The target is a bacterial UPF0033 domain-containing protein, and the sequence shown may be just one domain of it.

Target sequence: MDRPAAPKTHEIDITGEVCPMTFVRTKLLIERAHSGDLVAVRLKGTEPLKNVPRSARALGHHVLSLERESGEGEFGVHRLVIQKA

Starting binder, a nanobody (VHH): QVQLVESGGGLVQAGGSLRLSCAASGFTSSILKMNWFRRAPGKEREFVAAIFIATGSTFYTDSVQGRFTISRDHAKNTVSLQMNSLRPEDTAVYYCAATTLEGFRFKDYWGQGTRVTVSA

Modelled complex:
């Protein structure tokens, strides 16, 4: 399969989801992406903040950052950036 | 206030080398990826190379693989493109671009471009 232009970017907001749909939706988006693409995930809550990055790493992808959005509490909304392996 | 400034372009003979630089300033969001694109006369802008800041991983278009190297100087917040074994078809205006995550969207910023001419 020919490599197209620059690595692409994808975004998903899962702040309205509960486990397991938080990771299932994220995984499905990553599966549609190509190697090198970036995926931004907006998420919140103790469990998704722990499990979504961990599960992405377990599948071999790179977690580039996990940053809390301004004005959010410790388990409030964060932005997770994953690079598909 | 965000700026990307390319430098290092010029005229060079086929088989020669040039090193382009891109200096980034004024960014308030972390830069995730730095890119080089080029636009040859009469053609659309095409991807050349990218480097991901956190992982250091690099990607190249097929026509430059093995000849061009993208690298980052962390101390100076600059990205370079070492272009070796240049060919006339590499003649183009080369643009630096930076990808950030702002709010909840990826955003691209572009430099003004630097001209590279490769004579036969």
């Amino acid at each position: 399969m020919d490599r197209p232009a620059a690595p692409k970017t994808h975004e998903i907001d899962i702040t309205g989801e509960v486990c397991p749909m938080t990771f299932v939706r994220t995984k499905l988006l990553i599966e549609r992406a190509h190697s090198g693409d970036l995926v931004a995930v907006r998420l919140k809550g103790t469990e998704p903040l722990k499990n979504v990055p961990r599960s992405a790493r377990a599948l071999g992808h790179h977690v580039l950052s996990l940053e809390r959005e301004s004005g959010e509490g410790e388990f409030g909304v964060h932005r997770l950036v994953i690079q598909k392996a | 206030q965000v700026q990307l400034v390319e430098s290092g372009g010029g005229l060079v003979q086929a088989g020669g080398s040039l090193r382009l630089s891109c200096a980034a300033s004024g960014f308030t969001s972390s830069i995730l990826k730095m890119n080089w694109f080029r636009r040859a006369p009469g053609k659309e802008r095409e991807f050349v190379a990218a480097i991901f800041i956190a992982t250091g991983s690099t990607f190249y278009t097929d026509s430059v693989q093995g000849r061009f190297t993208i690298s980052r100087d962390h101390a100076k917040n600059t990205v370079s493109l070492q272009m070796n074994s240049l060919r006339p078809e590499d003649t183009a205006v080369y643009y630096c671009a930076a990808t950030t995550l702002e709010g909840f969207r990826f955003k691209d910023y572009w430099g003004q471009g630097t001209r590279v001419t490769v004579s036969a």

The site spans target strands carrying nonpolar Leu38, Ala40, Leu64 and Val81 alongside polar or charged Glu11, Arg42, Arg79 and Gln83, plus loop residues such as Pro7 and Gly36. Numbering runs sequentially along each chain, not by an antibody scheme. All structures and outcomes here are computed predictions, and none comes from an experiment.

Each variant is made from the baseline, meaning the best design so far. All substitutions are in the binder.

## Variant 1

What do L32D in CDR1 and T55V in CDR2 do?

Prediction: The modelled interaction gets much weaker. In the baseline, Leu32 rests against target Leu38, while Thr55 touches target His62 and hydrogen-bonds to Gln83. The variant has no reliable pose. A charge beside leucine and the missing hydroxyl could both contribute.

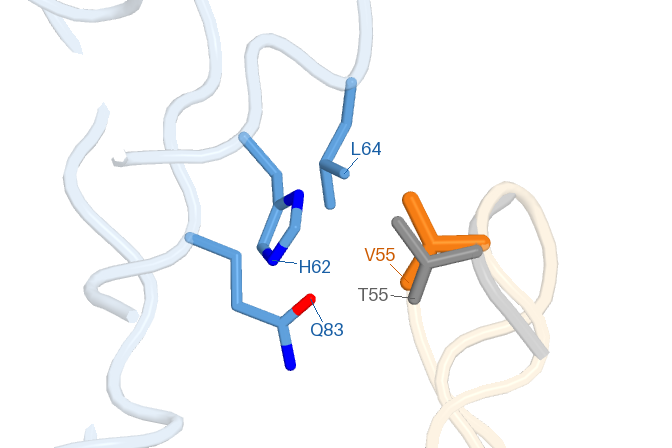
T55V overlaid on the baseline pose near target His62, Leu64 and Gln83, with the old side chain gray, the new one orange and target residues blue. Dashes in these pictures mark polar contacts in a single prediction; the text counts only contacts that most of the models share.

## Variant 2

How does S57T in CDR2 fare with F106H in CDR3?

Prediction: Predicted affinity decreases sharply, and the binder's placement becomes uncertain. Baseline Ser57 hydrogen-bonds to target Gln83. Binder Phe106 lies against target Thr9, Glu11, Leu38 and Ala40, its backbone hydrogen-bonded to Glu11. Polar histidine may suit this partly nonpolar patch poorly.

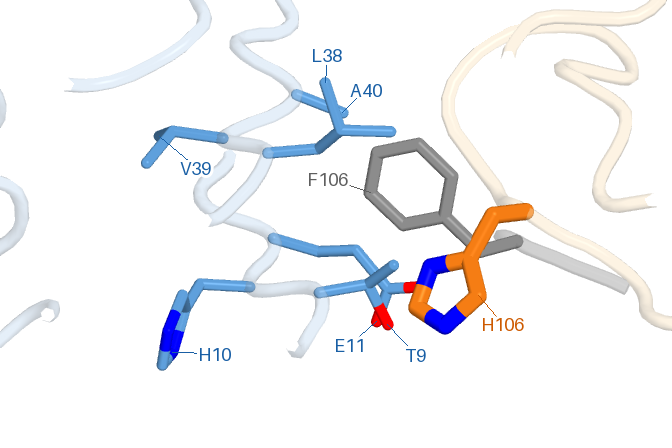
F106H overlaid on the baseline pose near target Thr9, Glu11, Leu38 and Ala40.

## Variant 3

What follows from F104E and F106S, both in CDR3?

Prediction: The pair is predicted to diminish binding greatly. Baseline Phe104 contacts target Ile12, Val41 and Arg42. No dependable pose emerges, plausibly because removing both rings strips away much of the loop's packing surface.

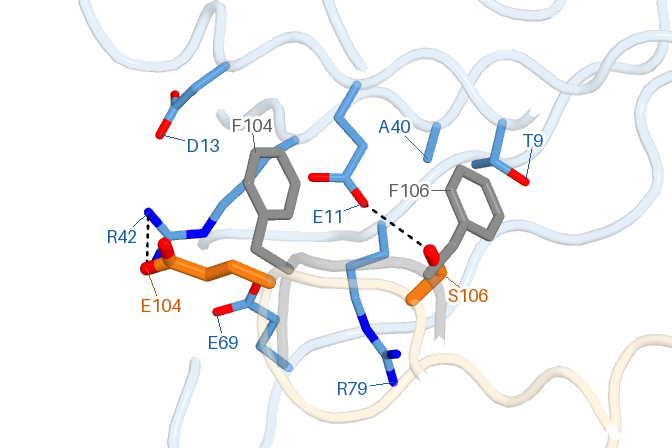
F104E and F106S with target Thr9, Glu11, Ala40 and Arg42.

## Variant 4

What happens with G103A and F106L in CDR3?

Prediction: This variant is far inferior by the score, and its pose is unresolved. The backbone of baseline Gly103 hydrogen-bonds to target Arg79. Alanine might disturb that geometry, or leucine might fill the ring's space incompletely.

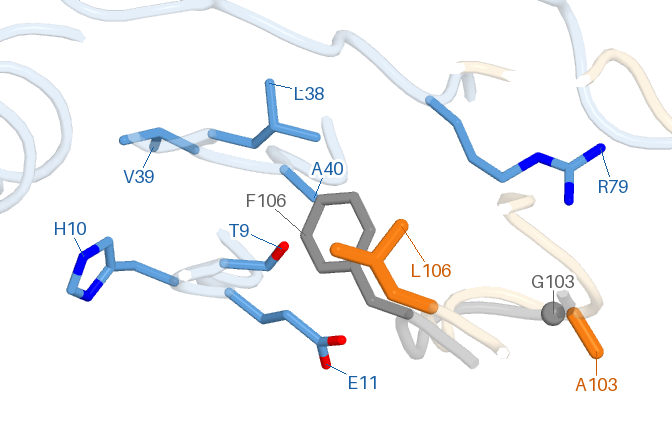
G103A and F106L with target Thr9, Leu38, Ala40 and Arg79.

## Variant 5

What is the effect of S57L in CDR2 with R105H in CDR3?

Prediction: Predicted affinity is essentially unchanged, so the baseline stays. Binder Leu57 loses serine's hydrogen bond to target Gln83. Binder His105 packs against and hydrogen-bonds to target Glu11, which arginine only grazes. The gain and loss may cancel.

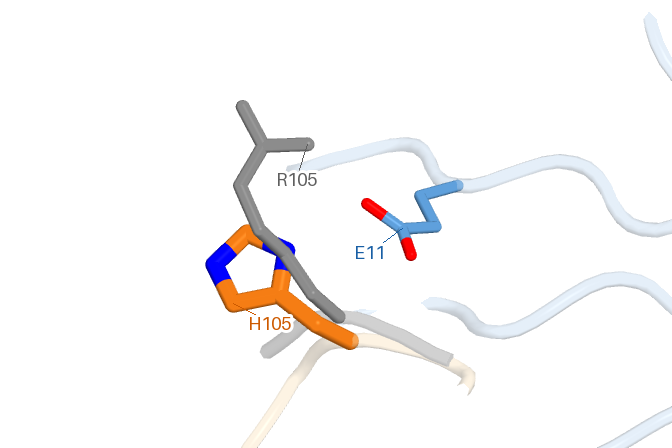
R105H beside target Glu11.

## Variant 6

How does the binder respond to F104D with F106H?

Prediction: The modelled interaction gets far weaker, with no trustworthy pose. Aspartate could in principle pair with target Arg42, but probably cannot replace the broad face of binder Phe104. Histidine also adds polarity near target Leu38.

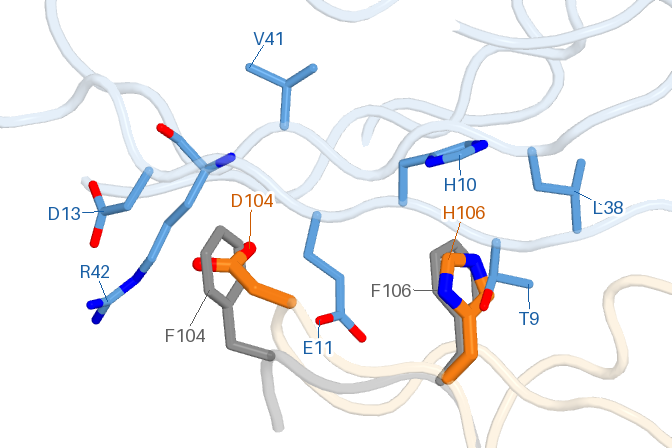
F104D and F106H overlaid on the baseline pose near target Glu11, Leu38, Val41 and Arg42.

## Variant 7

What comes of A54F in CDR2 with R105N?

Prediction: The variant is about level by the score and is not kept. Baseline Ala54 touches target Leu64, whereas phenylalanine finds no lasting contact, so its bulk seems unused. Binder Asn105, like arginine, only brushes target Glu11.

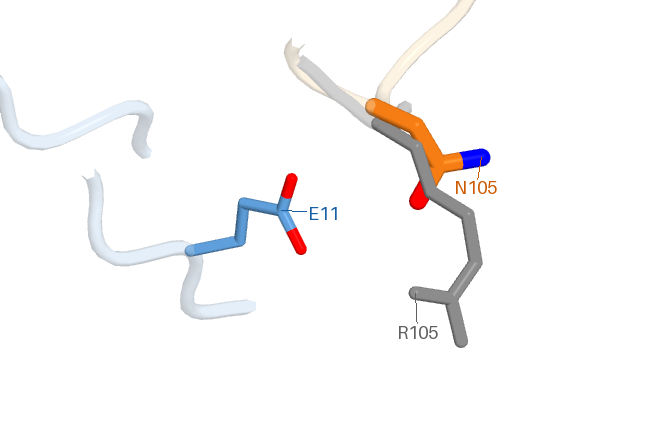
R105N beside target Glu11.

## Variant 8

What do A54V and R105K do at those same positions?

Prediction: Predicted affinity increases, and both substitutions enter the baseline. Binder Val54 keeps alanine's contact with target Leu64, and Lys105 stays at the fringe of target Glu11. Valine may fit the leucine more snugly, but these similar contacts do not explain the gain or show which substitution supplies it.

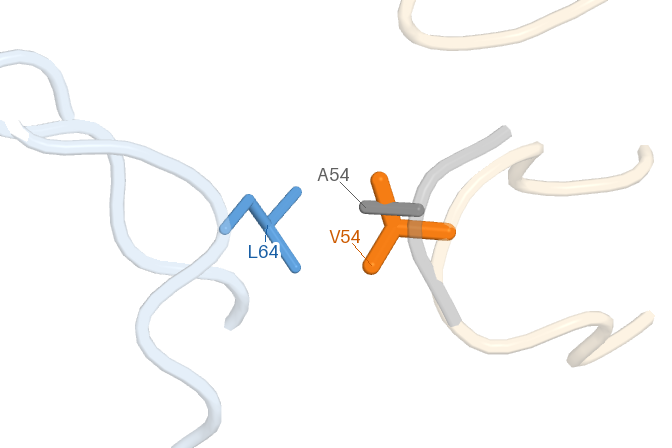
A54V beside target Leu64.

## Variant 9

How do T99S and F104M in CDR3 fare?

Prediction: They are predicted to diminish binding severely. Baseline Thr99 hardly reaches target Thr9, while Phe104 now meets target Glu11 through Asp13 and Ala40 through Arg42. Flexible methionine may cover that surface poorly, though the pose is uncertain and Ser99 could also matter.

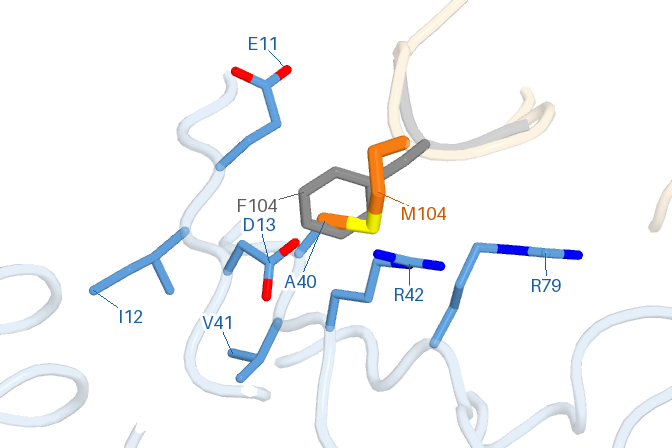
F104M with target Glu11, Asp13, Ala40 and Arg42.

## Variant 10

What happens with L32F and S57Y?

Prediction: The modelled interaction holds roughly steady, and neither is kept. Binder residue 32 trades target Leu38 for Leu64 and Val81. Binder Tyr57 packs against target His62 and hydrogen-bonds there instead of to Gln83, while binder Phe106 gains target Val81. The rings appear to be accommodated without net benefit.

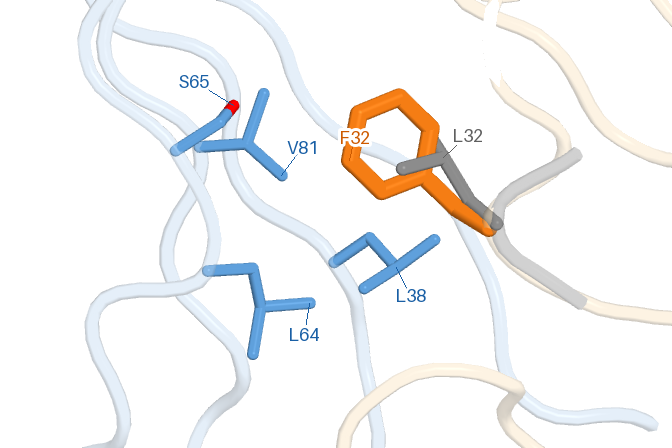
L32F with target Leu38, Leu64 and Val81.

## Variant 11

What follows from F59P in CDR2 with F104S?

Prediction: Predicted affinity decreases steeply, leaving no clear pose. Baseline Phe59 lies against target Pro7, Ser35 and Gly36. Proline removes that aromatic surface and may distort the backbone, while serine offers little to replace Phe104 on the target strands.

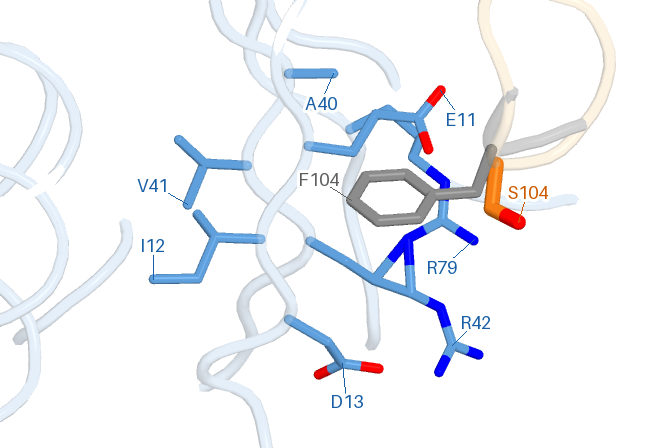
F104S with target Asp13, Val41 and Arg42.

## Variant 12

What is the effect of V54F with F106T?

Prediction: By the score, the result is far inferior. The baseline contacts of Val54 with target Leu64, and Phe106 around target Leu38, give way to an uncertain pose. Phe54 is tolerated in variant 7, which points to Thr106 as the likelier cause.

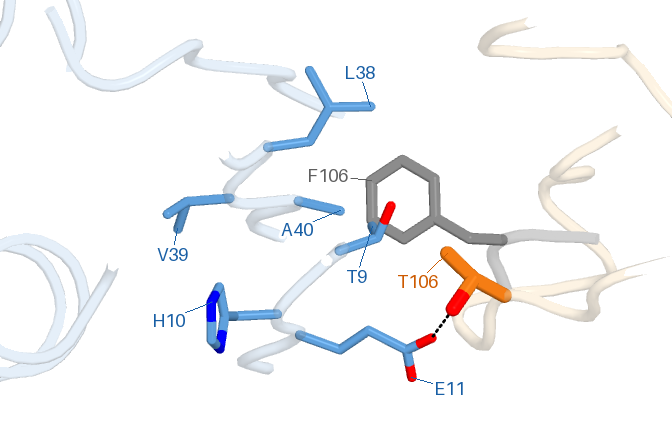
F106T with target Thr9, Glu11, Leu38 and Ala40.

## Variant 13

How does K33R in CDR1 fare with F52T in CDR2?

Prediction: The pair is predicted to boost binding and joins the baseline. Binder Arg33 keeps lysine's hydrogen bond to the target Pro7 backbone, adds one to the Gly36 backbone, and packs against Pro7 and Leu38. Binder residue 52 gives up target Pro7, Gly36 and Leu38, but still touches Gln83 and now hydrogen-bonds to it.

Arginine may be taking over space the ring vacates, so the two could cooperate. The gain comes despite binder Thr55 losing its bond to target Gln83, and binder Phe59 its contact with target Ser35.

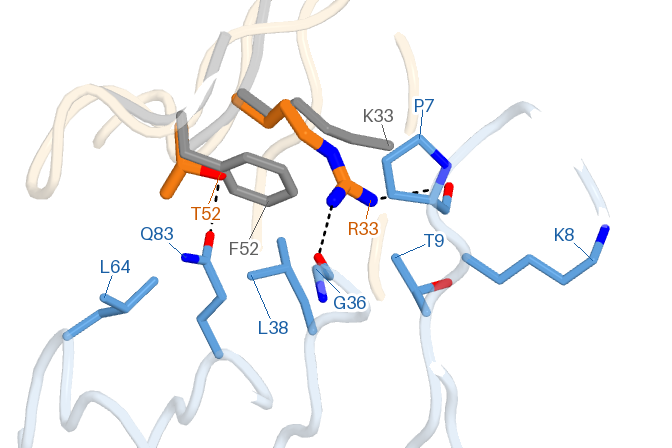
K33R and F52T with target Pro7, Gly36, Leu38 and Gln83.

## Variant 14

What do L101R and F104Q in CDR3 do?

Prediction: The modelled interaction gets much weaker. Binder residue 101 exchanges target Ala40 for Val81 and stays beside Arg79, where like charges may repel. Binder Gln104 retains target Arg42 but loses the ring's contacts with Asp13 and Arg79. A restored hydrogen bond from binder Thr55 to target Gln83 does not compensate.

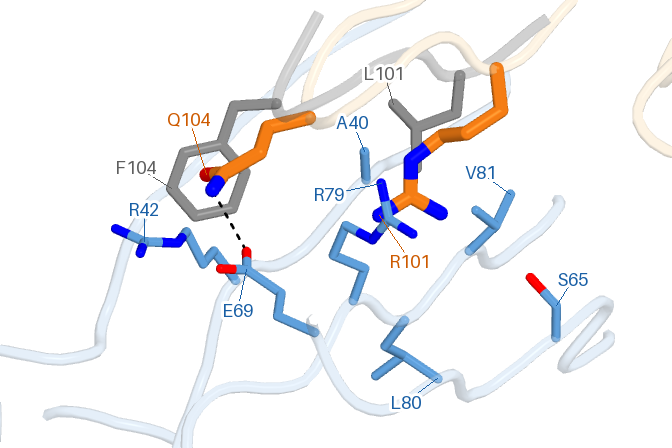
L101R and F104Q with target Ala40, Arg42, Arg79 and Val81.

## Variant 15

What comes of G103A with F106I?

Prediction: Predicted affinity decreases greatly. Binder Ala103 loses the backbone bond to target Arg79. Binder Ile106 retains only target Thr9 and Ala40, losing Leu38, Val39 and the backbone bond to Glu11. Binder Arg33 also loses its bond to target Pro7, and Leu101 its contact with target Ala40. Despite new packing by binder Leu32 and Thr52, CDR3 appears less well seated.

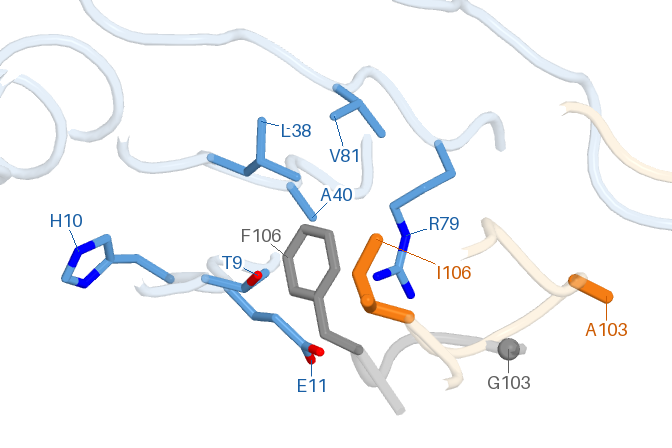
G103A and F106I with target Thr9, Glu11, Ala40 and Arg79.

## Variant 16

How does the binder respond to S57R with F104L?

Prediction: Predicted affinity stays about the same, and the baseline stands. Binder Arg57 hydrogen-bonds to target Ser35 and the Lys84 backbone instead of Gln83. Binder Leu104 keeps target Asp13 and Arg42 and trades Arg79 for Glu11 and Ala40, suggesting that leucine can supply similar packing. Elsewhere, binder Arg33 loses target Gly36 and Leu38, while binder Leu32 and Thr55 gain target Val81 and Gln83, respectively.

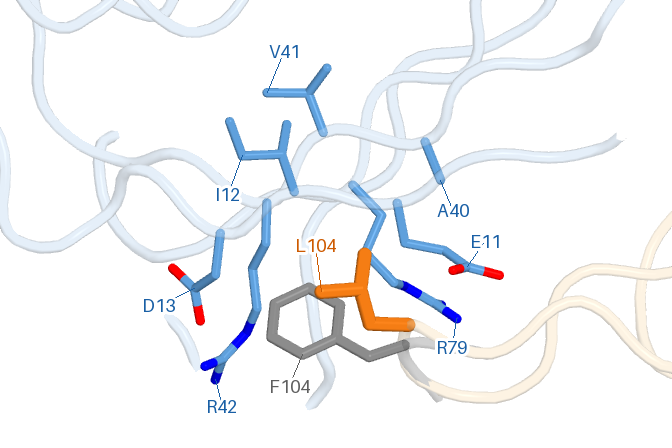
F104L with target Glu11, Asp13, Ala40 and Arg42.

## What the predictions favor

The best design is variant 13, carrying K33R, F52T, A54V and R105K. It is far superior to the start by the score, and its predicted interface is moderately confident.

Final sequence: QVQLVESGGGLVQAGGSLRLSCAASGFTSSILRMNWFRRAPGKEREFVAAITIVTGSTFYTDSVQGRFTISRDHAKNTVSLQMNSLRPEDTAVYYCAATTLEGFKFKDYWGQGTRVTVSA

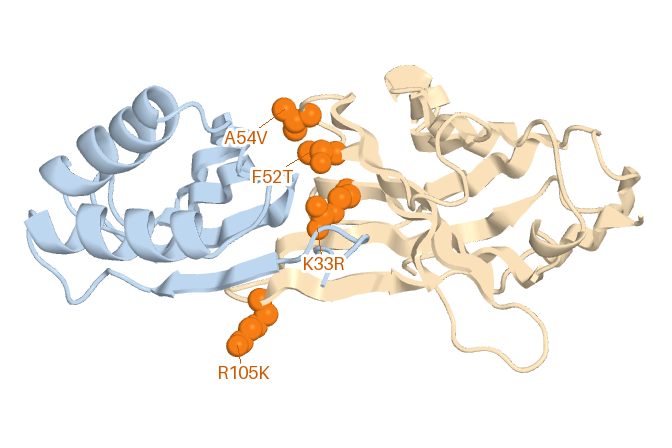
The final complex, with the target pale blue, the binder pale orange and the side chains that differ from the start as orange spheres.

The predictions favor a CDR3 that lays large nonpolar side chains on the target strands: Phe106 against target Leu38 and Ala40, Phe104 against target Arg42, and Leu101 against target Ala40 and Arg79. Backbone hydrogen bonds from binder Gly103 and Phe106 reach target Arg79 and Glu11, and in the final model binder Lys105 forms a salt bridge with that glutamate.

Around this core, they favor arginine at 33 for the target loop backbone, aromatic framework Phe47 and CDR2 Phe59 on target Pro7, and compact valine at 54 on target Leu64. Small hydroxyl side chains at 52 and 57 suit target Gln83, although 57 and 105 accept several alternatives.

They disfavor replacing binder Phe106 or Gly103, putting polar or charged residues at 104, and placing arginine at 101. Even nonpolar replacements at 104 vary: the leucine variant holds level, while the methionine variant falls far behind. Because every substitution comes paired with another, these preferences for single positions remain inferences.